# Recognition of an ImmA/IrrE Family Metallo-endopeptidase by a Helical Minibinder

The target is an ImmA/IrrE family metallo-endopeptidase from Micrococcales.

Target sequence: MTRLAAVQAASNALNELRLDQSEPIDPFEAIEEAGLVLRFQPLKDLLGAILPGQPSGVLINSDRPASLQRYTAAHELGHWYMDQDVLSLDTDAAVLGHHHHETREFDAQVFAAHFLMPLELLHSTARRYGIKRGTPADAEQVYQAARDMHVSYEAAVRQLTNTRFITTANAAQLLKTPPATIKRHLTDGMRLPNARGDVWIVEHPHDRAEIEAFVGDAILLRLTEHPATGYRWCAEEALADATIHPFRPAPQPFDGGKAFADDAPAHRSEIIPFPATSVSSDVVTLLRDEVVQDTYQAGHTSVGGAVTRLVAYTADAPGEESIHLSQVRPVRPDAPVSRLELTTLVRGIPEVEFRRRLLAAFVRDEADADDWDY

Starting binder, the first incumbent: MLEKLSKEEAREYIEYILMLLKELLEIVEDAIKRMEEEGKFSENEQRWYEFLLRMAEVLKEIIKELQ

Co-folded model of the target and the binder:
């Protein structure tokens, strides 16, 4: 099969399964929609396996990073749509594309890349991060694109090359930078609880309304404040509480974020704090809320200049949480000059999400069965 | 693509594939045993059990052919 035929097969599969090609593709749900049995197992040296037949099924190695499990699942779908005649056993080399001479595995790799990163999604994501043809992409741009598409950095580099957004020379340079180094740069060296998690950066109130993170990811807000104006970012819950319960001595700092509790002084100073910038929840945990002097070299400096408020969370549990911040003078909480509203959708690891879908389907089927009136 | 392998390289590749097949067969047989010890299956579990039985048969056949 040619490269073009594998690309066409991926496009046909996306259309047949009626998947939204403008959004990240969930290959595990795609396997289920294709009618295949899906299970997650520790598989030692295998990343996955597919056996066509009655019933057809896919095994995914649960001991690998989630992005590799997603890529493996798409690779197995490639075998399903393109070469259903044999048992396929897939190793790190087969899925990661190190078998340059193995036609079936190469075709499945091409399929997986185009299935997970369809052109509509790839174009919108590239545009968001300023990845343009004719200009070399940098590692931070490509990392953030990969994170948004739910694929590995290496997979995104390869697909951007295959679609000619970047040159092979640019790709070779990008692959010299490990994702851990990119994340350290994006976070200005902040220590994060999960080194393997992705990092989400939000810098402007209207940057985005929603992120879809995974358990273990970090969410970093870099919000501009101007201290001379007296305005600061505050959680809307804290502002509502201050309005109902008139000003009192400063409340204790939040203690729901245990990840950085050891960095806090054992005895707090006698500073009367403003209403909290943010609060922890069962879904996200506040790690850090601090102000950093921001001295840009853009030549724009004013007396009392802008500072950056760094608010960091970890995604600790699956669920949905909305973060609502208002930039106010804390003594006048009813007069914000700007607002941030961010919905955080947190998903669990693939096996946990799969088990939740199975349980939800079972409960629905039991409820429907109980409604029978024969 | 593998057609350019030396005779020694081809033998080593076959031995590696046999190792992978035997590892998977052990995992599959252990899963079958656990399910048979529990006994009752939902419809989804029944489909998976049937898949495991087919997988074990296919693996045993391939291992026999490669030995």
């Amino acid at each position: 099969m040619t490269r073009l035929a594998a690309v066409q097969a991926a496009s046909n599969a996306l259309n047949e399964l009626r998947l939204d090609q403008s959004e990240p593709i969930d290959p595990f749900e795609a396997i289920e929609e294709a009618g295949l049995v899906l299970r997650f197992q520790p598989l030692k040296d295998l990343l996955g396996a597919i056996l066509p037949g009655q019933p057809s099924g896919v095994l995914i190695n649960s001991d690998r990073p989630a992005s590799l499990q997603r890529y493996t699942a798409a690779h197995e779908l490639g075998h399903w749509y393109m070469d259903q005649d044999v048992l396929s056993l897939d190793t790190d080399a087969a899925v990661l594309g190190h078998h340059h001479h193995e036609t079936r595995e190469f075709d499945a790799q091409v399929f997986a890349a185009h299935f997970l990163m369809p052109l509509e999604l790839l174009h919108s994501t590239a545009r968001r991060y300023g990845i343009k043809r004719g200009t070399p992409a940098d590692a931070e741009q490509v990392y953030q694109a990969a994170r948004d598409m739910h694929v590995s950095y290496e997979a995104a580099v390869r697909q951007l090359t295959n679609t000619r957004f970047i040159t092979t020379a640019n790709a070779a340079q990008l692959l010299k930078t490990p994702p851990a180094t990119i994340k350290r740069h994006l976070t200005d060296g902040m220590r994060l609880p999960n080194a393997r998690g992705d990092v989400w950066i939000v810098e402007h109130p209207h940057d985005r309304a929603e992120i879809e993170a995974f358990v273990g990811d970090a969410i970093l807000l870099r919000l501009t404040e101007h201290p001379a104006t007296g305005y600061r970012w505050c959680a809307e819950e804290a502002l509502a509480d201050a309005t109902i319960h008139p000003f009192r001595p400063a409340p204790q700092p939040f203690d729901g974020g245990k990840a950085f509790a050891d960095d806090a002084p054992a005895h707090r100073s006698e500073i009367i704090p403003f209403p909290a910038t943010s609060v922890s929840s069962d879904v996200v945990t506040l790690l850090r809320d601090e102000v950093v002097q921001d001295t840009y070299q853009a030549g724009h400096t004013s007396v009392g200049g802008a500072v950056t408020r760094l608010v960091a969370y970890t995604a600790d549990a699956p669920g949905e949480e909305s973060i609502h911040l208002s930039q106010v003078r804390p003594v006048r909480p009813d007069a914000p000059v700007s607002r941030l509203e961010l919905t955080t959708l947190v998903r669990g690891i693939p096996e946990v999400e799969f088990r939740r879908r199975l349980l939800a389907a079972f409960v629905r089927d039991e409820a429907d069965a109980d409604d029978w009136d024969y | 693509m593998l057609e350019k392998l030396s005779k020694e390289e081809a033998r080593e590749y076959i031995e590696y594939i046999l190792m992978l097949l035997k590892e998977l067969l052990e995992i599959v047989e252990d899963a079958i045993k656990r399910m048979e010890e529990e006994g009752k299956f939902s419809e989804n579990e029944q489909r998976w059990y049937e898949f495991l039985l087919r997988m074990a048969e296919v693996l045993k056949e391939i291992i026999k052919e490669l030995q």

Every structure and every outcome described here was computed; none was measured in an assay.

## M19E, E45Q and M55Q

Predicted binding of the target after M19E, E45Q and M55Q deteriorates sharply, and the starting design remains the incumbent. In the binder's first helix, Met19 only grazes the target's Asp45; in the second, Glu45 lies near Arg39 and Met55 packs against Leu51 and Leu87. The new design has no reliable modelled placement, so its contacts cannot be read. Gln55 probably suits that nonpolar surface less well, but the three replacements are not separated.

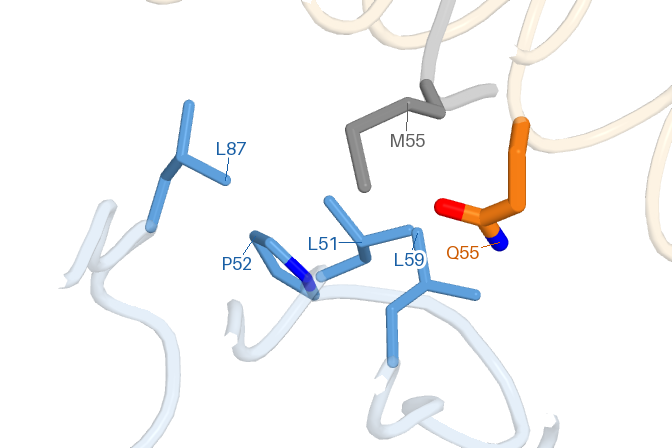
Close-up of M55Q near target residues Leu51, Pro52, Leu59 and Leu87, with the old side chain gray, the new one orange and the target blue. Throughout, dashed lines are the polar contacts of just the one model drawn; only those that persist from model to model count as bonds in the text.

## M19R, E23N and E38M

M19R, E23N and E38M together are predicted to stabilize the complex with the target, and all three are carried forward. On helix 1, Arg19 forms a salt bridge with the target's Asp45, where Met19 made only slight contact. Glu23 had packed on Lys44 but also sat near Asp45, a like charge; Asn23 makes no steady contact. Residue 38 has none before or after. Better charge matching around Asp45 is a likely contributor, though the hydrogen bond from Asn44 to Arg39 is lost.

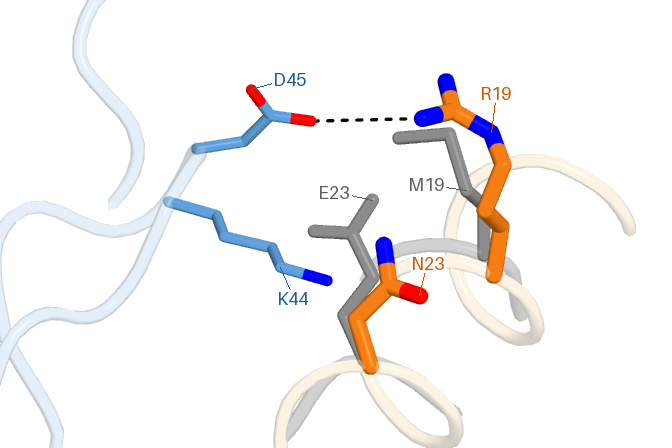
Close-up of E23N and M19R beside target residues Lys44 and Asp45.

## L21I, M35F and R54L

Scored against the new incumbent, L21I, M35F and R54L receive a predicted verdict of large loss, and none is kept. Leu21 packs on the target's Leu89, and Met35 lightly touches Arg39, both from helix 1. On helix 2, Arg54 packs on Leu51, Gly53 and Pro55 while its side chain hydrogen-bonds to the backbone of Pro52 and Pro55. Leucine cannot make those hydrogen bonds, which may contribute to the loss. The model gives no dependable new pose, so the shares of the other two remain unknown.

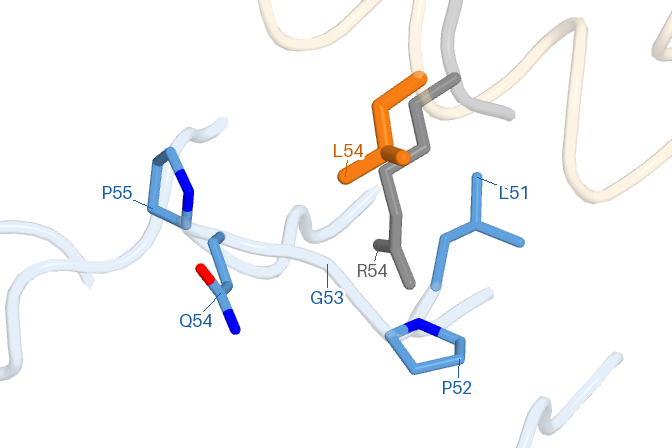
Close-up of R54L at target residues Leu51, Pro52, Gly53, Gln54 and Pro55.

## Y16W, I27L and E50D

Our calculations indicate that Y16W, I27L and E50D strongly disfavor complex formation with the target; the incumbent stands. Ile27, on helix 1, packs on the target's Gln41, Leu43 and Lys44. Tyr16 on the same helix and Glu50 on helix 2 have only marginal contacts, with Thr91 and Pro55 respectively. These are conservative replacements, and the contacts do not explain so large a predicted loss. No trustworthy pose emerges to show which one matters.

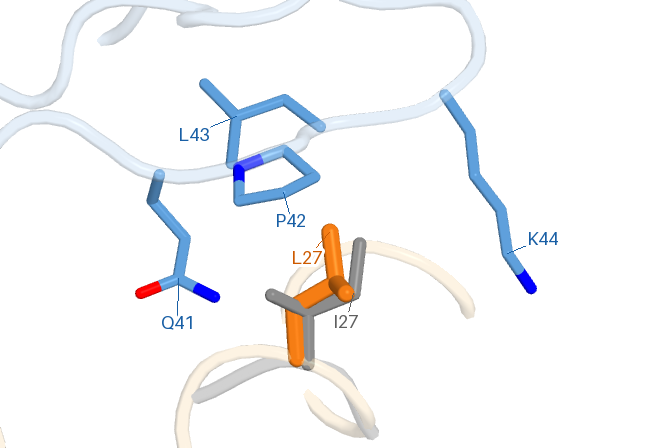
Close-up of I27L, with the variant laid onto the earlier design's pose, near target residues Gln41, Pro42, Leu43 and Lys44.

## R47E, L52E and M55L

R47E, L52E and M55L in the binder, when compared with the incumbent, produce looser predicted binding and are dropped. All three lie on helix 2. Glu47 still packs on the target's Val37 but lacks Arg47's hydrogen bond to the backbone of Gly35. Glu52 exchanges Leu52's packing on Arg39 for a salt bridge with it. Leu55 keeps Leu51 and Leu59 but loses Leu87. Nearby, Trp48 also loses its hydrogen bond to the backbone of Leu38. The added charge pair evidently does not offset the combined changes.

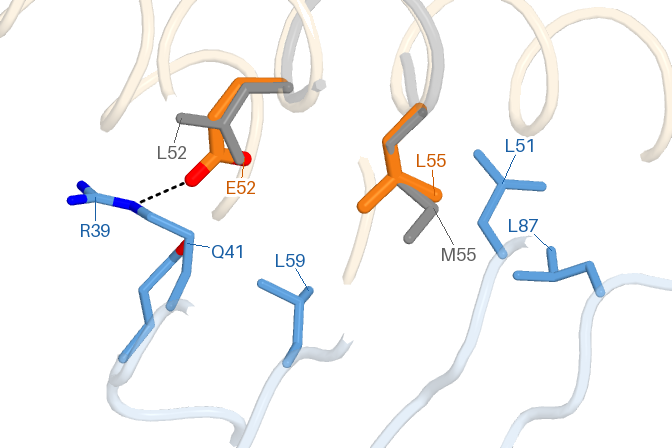
Close-up of M55L and L52E near target residues Arg39, Gln41, Leu51, Leu59 and Leu87.

## R19Y and V58M

Predicted binding after R19Y and V58M deteriorates markedly, so both are discarded. Tyr19 carries no positive charge to pair with the target's Asp45, which Arg19 engages through a salt bridge. On helix 2, Val58 packs on Leu51, and the longer methionine may fit less easily there. Either change could be responsible; the variant has no confidently modelled interface to decide between them.

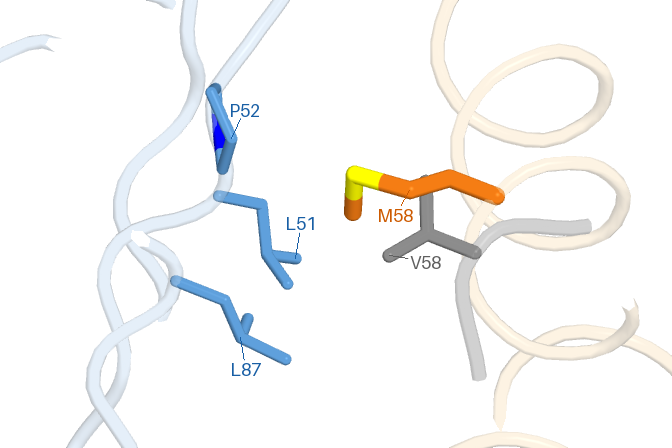
Close-up of V58M near target residues Leu51, Pro52 and Leu87.

## L21S, R54L and V58Y

The combination of L21S, R54L and V58Y is predicted to destabilize the complex with the target severely, leaving the incumbent in place. Ser21 offers a small polar side chain where Leu21 packs on the target's Leu89. Leu54 again removes the hydrogen bonds to the backbone of Pro52 and Pro55, and Tyr58 puts a bulky ring where Val58 meets Leu51. Each is a plausible liability, but the model cannot place this binder reliably, and their effects are not isolated.

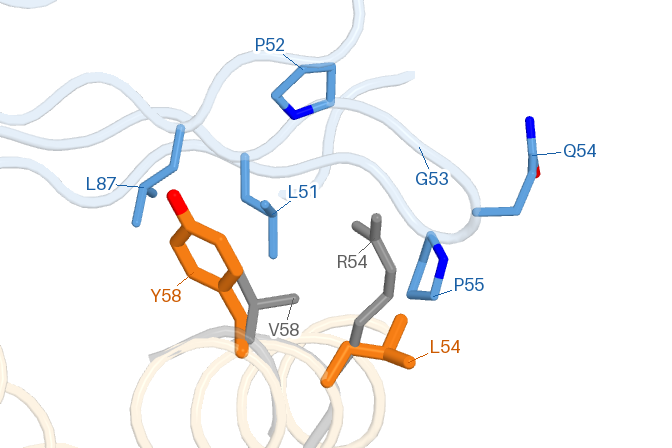
Close-up of R54L and V58Y, with the variant laid onto the earlier design's pose, near target residues Leu51, Pro52, Gly53, Gln54, Pro55 and Leu87.

## Y16N and F51L

Scored as a pair, Y16N and F51L earn a predicted verdict of large loss, and the incumbent is retained. Phe51, on helix 2, has broad contacts with the target: Val37, Leu51, Ser56, Gly57 and Leu59. Leucine is smaller and lacks the aromatic ring, so it probably covers less of this surface. Tyr16 merely brushes Thr91, yet its replacement cannot be excluded as a cause, because the two changes come together and no firm pose results.

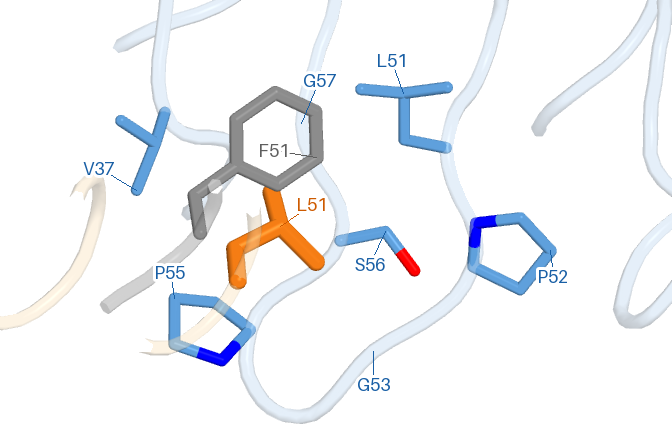
Close-up of F51L near target residues Val37, Leu51, Pro52, Gly53, Pro55, Ser56 and Gly57.

## L52A and E57K

Our calculations indicate that L52A and E57K strongly disfavor complex formation with the target, and neither is adopted. Leu52 packs on the target's Arg39 from helix 2; alanine is smaller and offers less nonpolar surface there. Glu57, on the same helix, has no steady target contact. The shortened side chain is therefore the more visible liability, but without a dependable pose the assignment stays tentative.

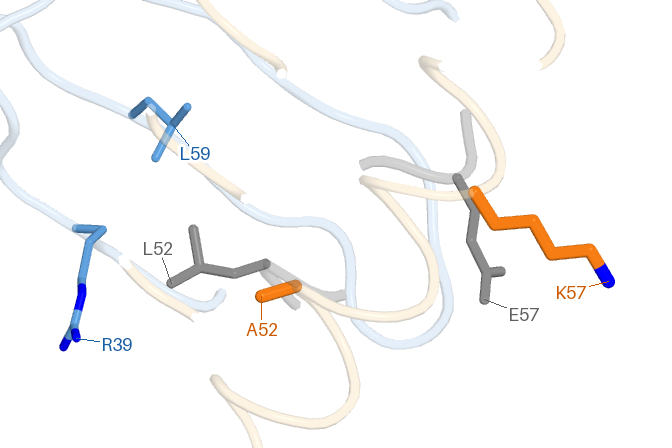
Close-up of L52A and E57K, with target residues Arg39 and Leu59.

## A31V and W48F

A31V and W48F in the binder, when compared with the incumbent, produce looser predicted binding and are not kept. The modelled pose itself changes. Val31, on helix 1, now packs on the target's Leu59, whereas Ala31 lightly touched Arg39 and Gln41. On helix 2, Phe48 reaches Val37, Leu51, Ser56 and Gly57 but cannot reproduce Trp48's side-chain hydrogen bond to the backbone of Leu38. More nonpolar contacts at these two positions do not bring a better predicted outcome.

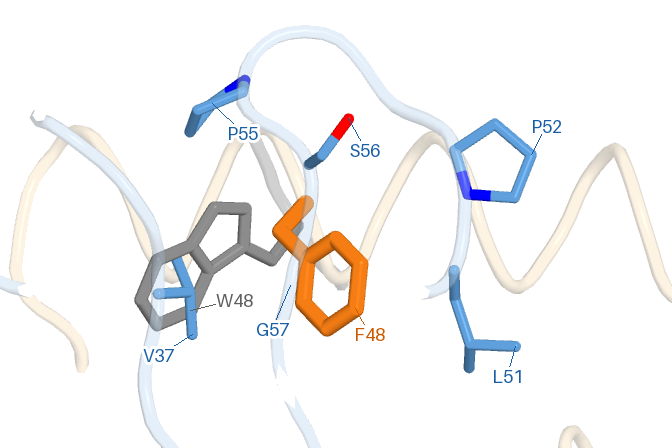
Close-up of W48F, with the old binder laid onto the new pose, near target residues Val37, Leu51, Pro52, Pro55, Ser56 and Gly57.

## I27T and W48F

Predicted binding after I27T and W48F remains comparable, so the incumbent is kept. Thr27 only skims the target's Gln41, Pro42 and Leu43, where Ile27 packed on Gln41, Leu43 and Lys44. Phe48 retains packing on Val37 but gives up the hydrogen bond to Leu38's backbone. Leu20 gains packing on Asp45, which may compensate in part. Together, at least, these losses appear tolerable.

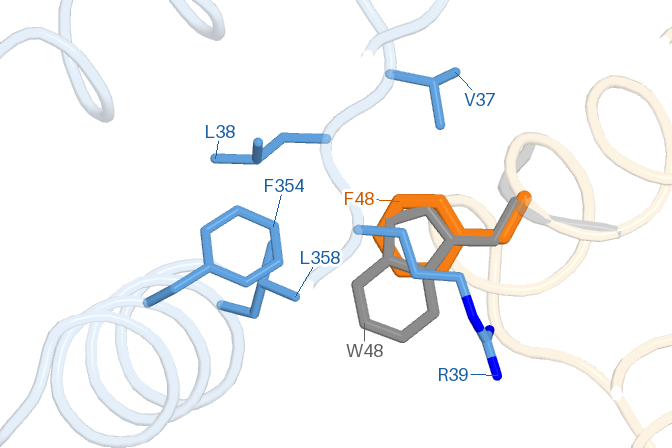
Close-up of W48F near target residues Val37, Leu38, Arg39, Phe354 and Leu358.

## R19L and E26D

R19L and E26D are predicted to destabilize the complex with the target by a large margin, and both are rejected. Leu19 cannot form Arg19's salt bridge with the target's Asp45. Asp26 retains the negative charge of Glu26 on a shorter side chain, at a helix 1 position with only slight contact to Lys44. Loss of the charge pair is a reasonable partial explanation, though the two effects are not separated and no reliable pose is available.

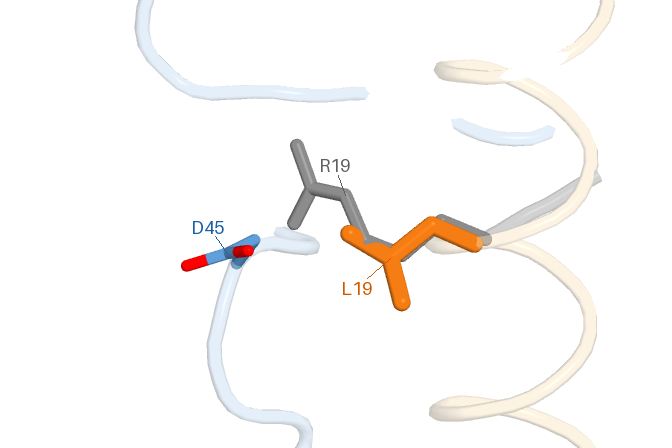
Close-up of R19L, with the variant laid onto the earlier design's pose, near target residue Asp45.

## E26H, I27F and R54L

Scored together, E26H, I27F and R54L receive a predicted verdict of large loss; the incumbent continues. Leu54 lacks the hydrogen-bonding capacity that Arg54 uses at the backbone of the target's Pro52 and Pro55. On helix 1, His26 replaces an acidic residue near Lys44, and Phe27 places a larger ring by Gln41, Leu43 and Lys44. The model does not settle on a pose, so the damage cannot be apportioned.

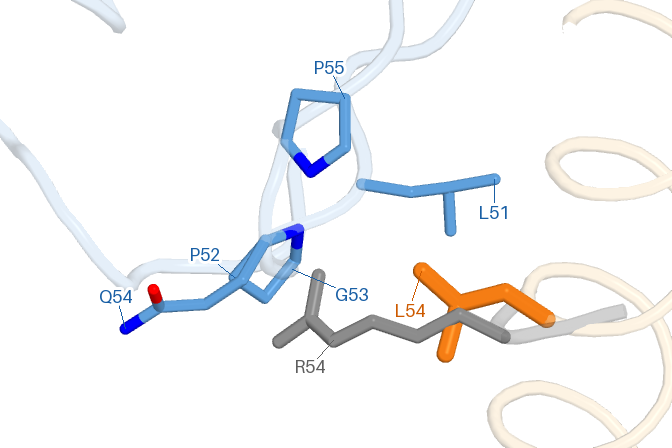
Close-up of R54L near target residues Leu51, Pro52, Gly53, Gln54 and Pro55.

## L21A and W48F

Our calculations indicate that L21A and W48F strongly disfavor complex formation with the target, and the incumbent survives. Ala21 is smaller than Leu21 and presumably covers less of the target's Leu89. W48F was tolerated alongside I27T, which casts some suspicion on L21A here, but the partners differ and the comparison is not a clean test. This variant, too, lacks a dependable pose.

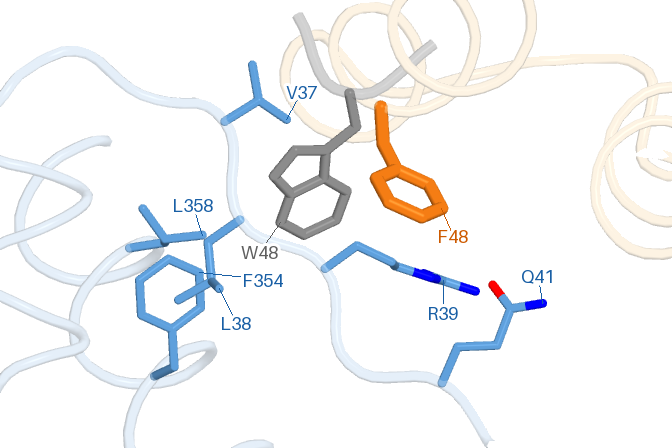
Close-up of W48F near target residues Val37, Leu38, Arg39, Gln41, Phe354 and Leu358.

## I17R and M35L

I17R and M35L in the binder, when compared with the incumbent, produce tighter predicted binding, and both are carried forward. Both lie on helix 1. Arg17 just reaches the target's Leu89, where Ile17 had no steady contact, while Leu35 gives up Met35's faint touch on Arg39. Elsewhere, Trp48 gains packing on Arg39 but loses it on Val37, and Met55 no longer packs on Leu87. These contacts do not explain the gain.

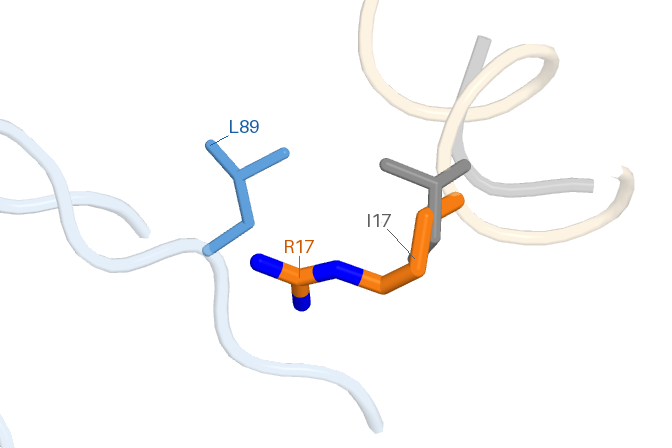
Close-up of I17R near target residue Leu89.

## L2S, R47Q and M55A

Predicted binding after L2S, R47Q and M55A deteriorates greatly, and the incumbent is unchanged. Leu2, in the loop before helix 1, barely meets the target's His101. On helix 2, Arg47 packs on Val37 and Met55 on Leu51 and Leu59. Alanine's small side chain probably covers less of that nonpolar pair, but no firm pose is obtained and the contributions remain entangled.

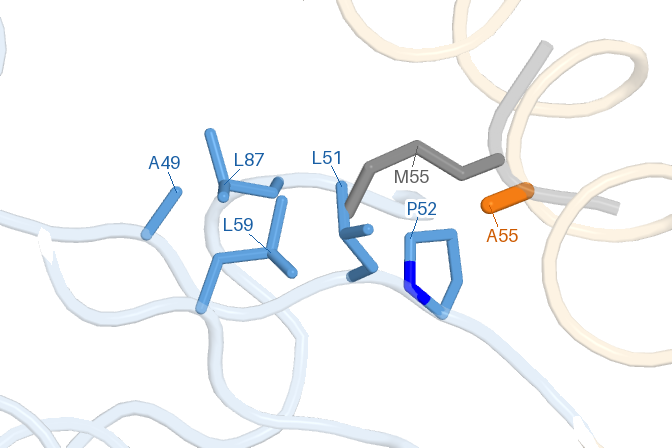
Close-up of M55A near target residues Ala49, Leu51, Pro52, Leu59 and Leu87.

## The resulting complex

The overall best design carries M19R, E23N, E38M, I17R and M35L. It is predicted to bind far better than the starting design, with a confidently modelled interface.

Final binder sequence: MLEKLSKEEAREYIEYRLRLLKNLLEIVEDAIKRLEEMGKFSENEQRWYEFLLRMAEVLKEIIKELQ

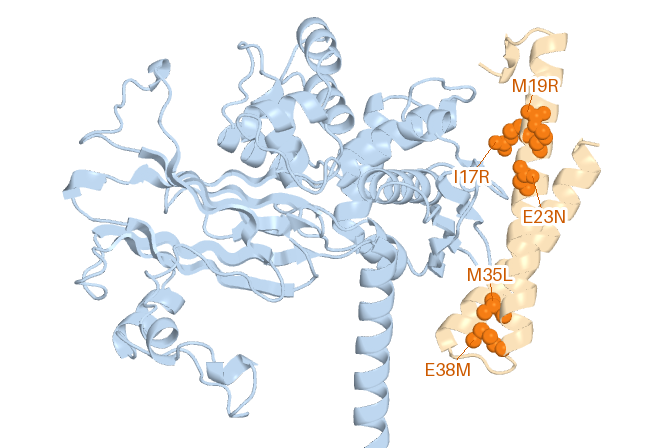
The whole final complex, with the target pale blue, the binder pale orange and the side chains that differ from the start shown as orange spheres.

## What this target wants from a binder

The predictions favor a nonpolar face on helix 2 against the target's Val37, Leu51 and Leu59. Phe51 supplies a broad aromatic surface, Met55 a flexible nonpolar chain and Val58 a compact one. Every design that alters these positions fares worse, always with other replacements present, so caution is needed about each.

Arg54 deserves preservation: it combines packing with hydrogen bonds to the backbone of Pro52 and Pro55, and all three combinations containing R54L fail badly. Near Asp45, the predictions favor a positive charge at position 19 and no acidic residue at 23. Leu21 is best kept against Leu89, since isoleucine, serine and alanine all appear only in failed combinations. Leu52 is also best retained beside Arg39; neither a salt-bridging glutamate nor a small alanine helps in the combinations examined.

Positions 27 and 48 look more forgiving, as I27T with W48F is predicted to be neutral, but other combinations there fail. Finally, I17R with M35L shows that a predicted gain can arise without an evident contact to account for it. The safest reading is to protect the helix 2 contacts, match charge at Asp45, and avoid polar or undersized substitutes on the nonpolar face.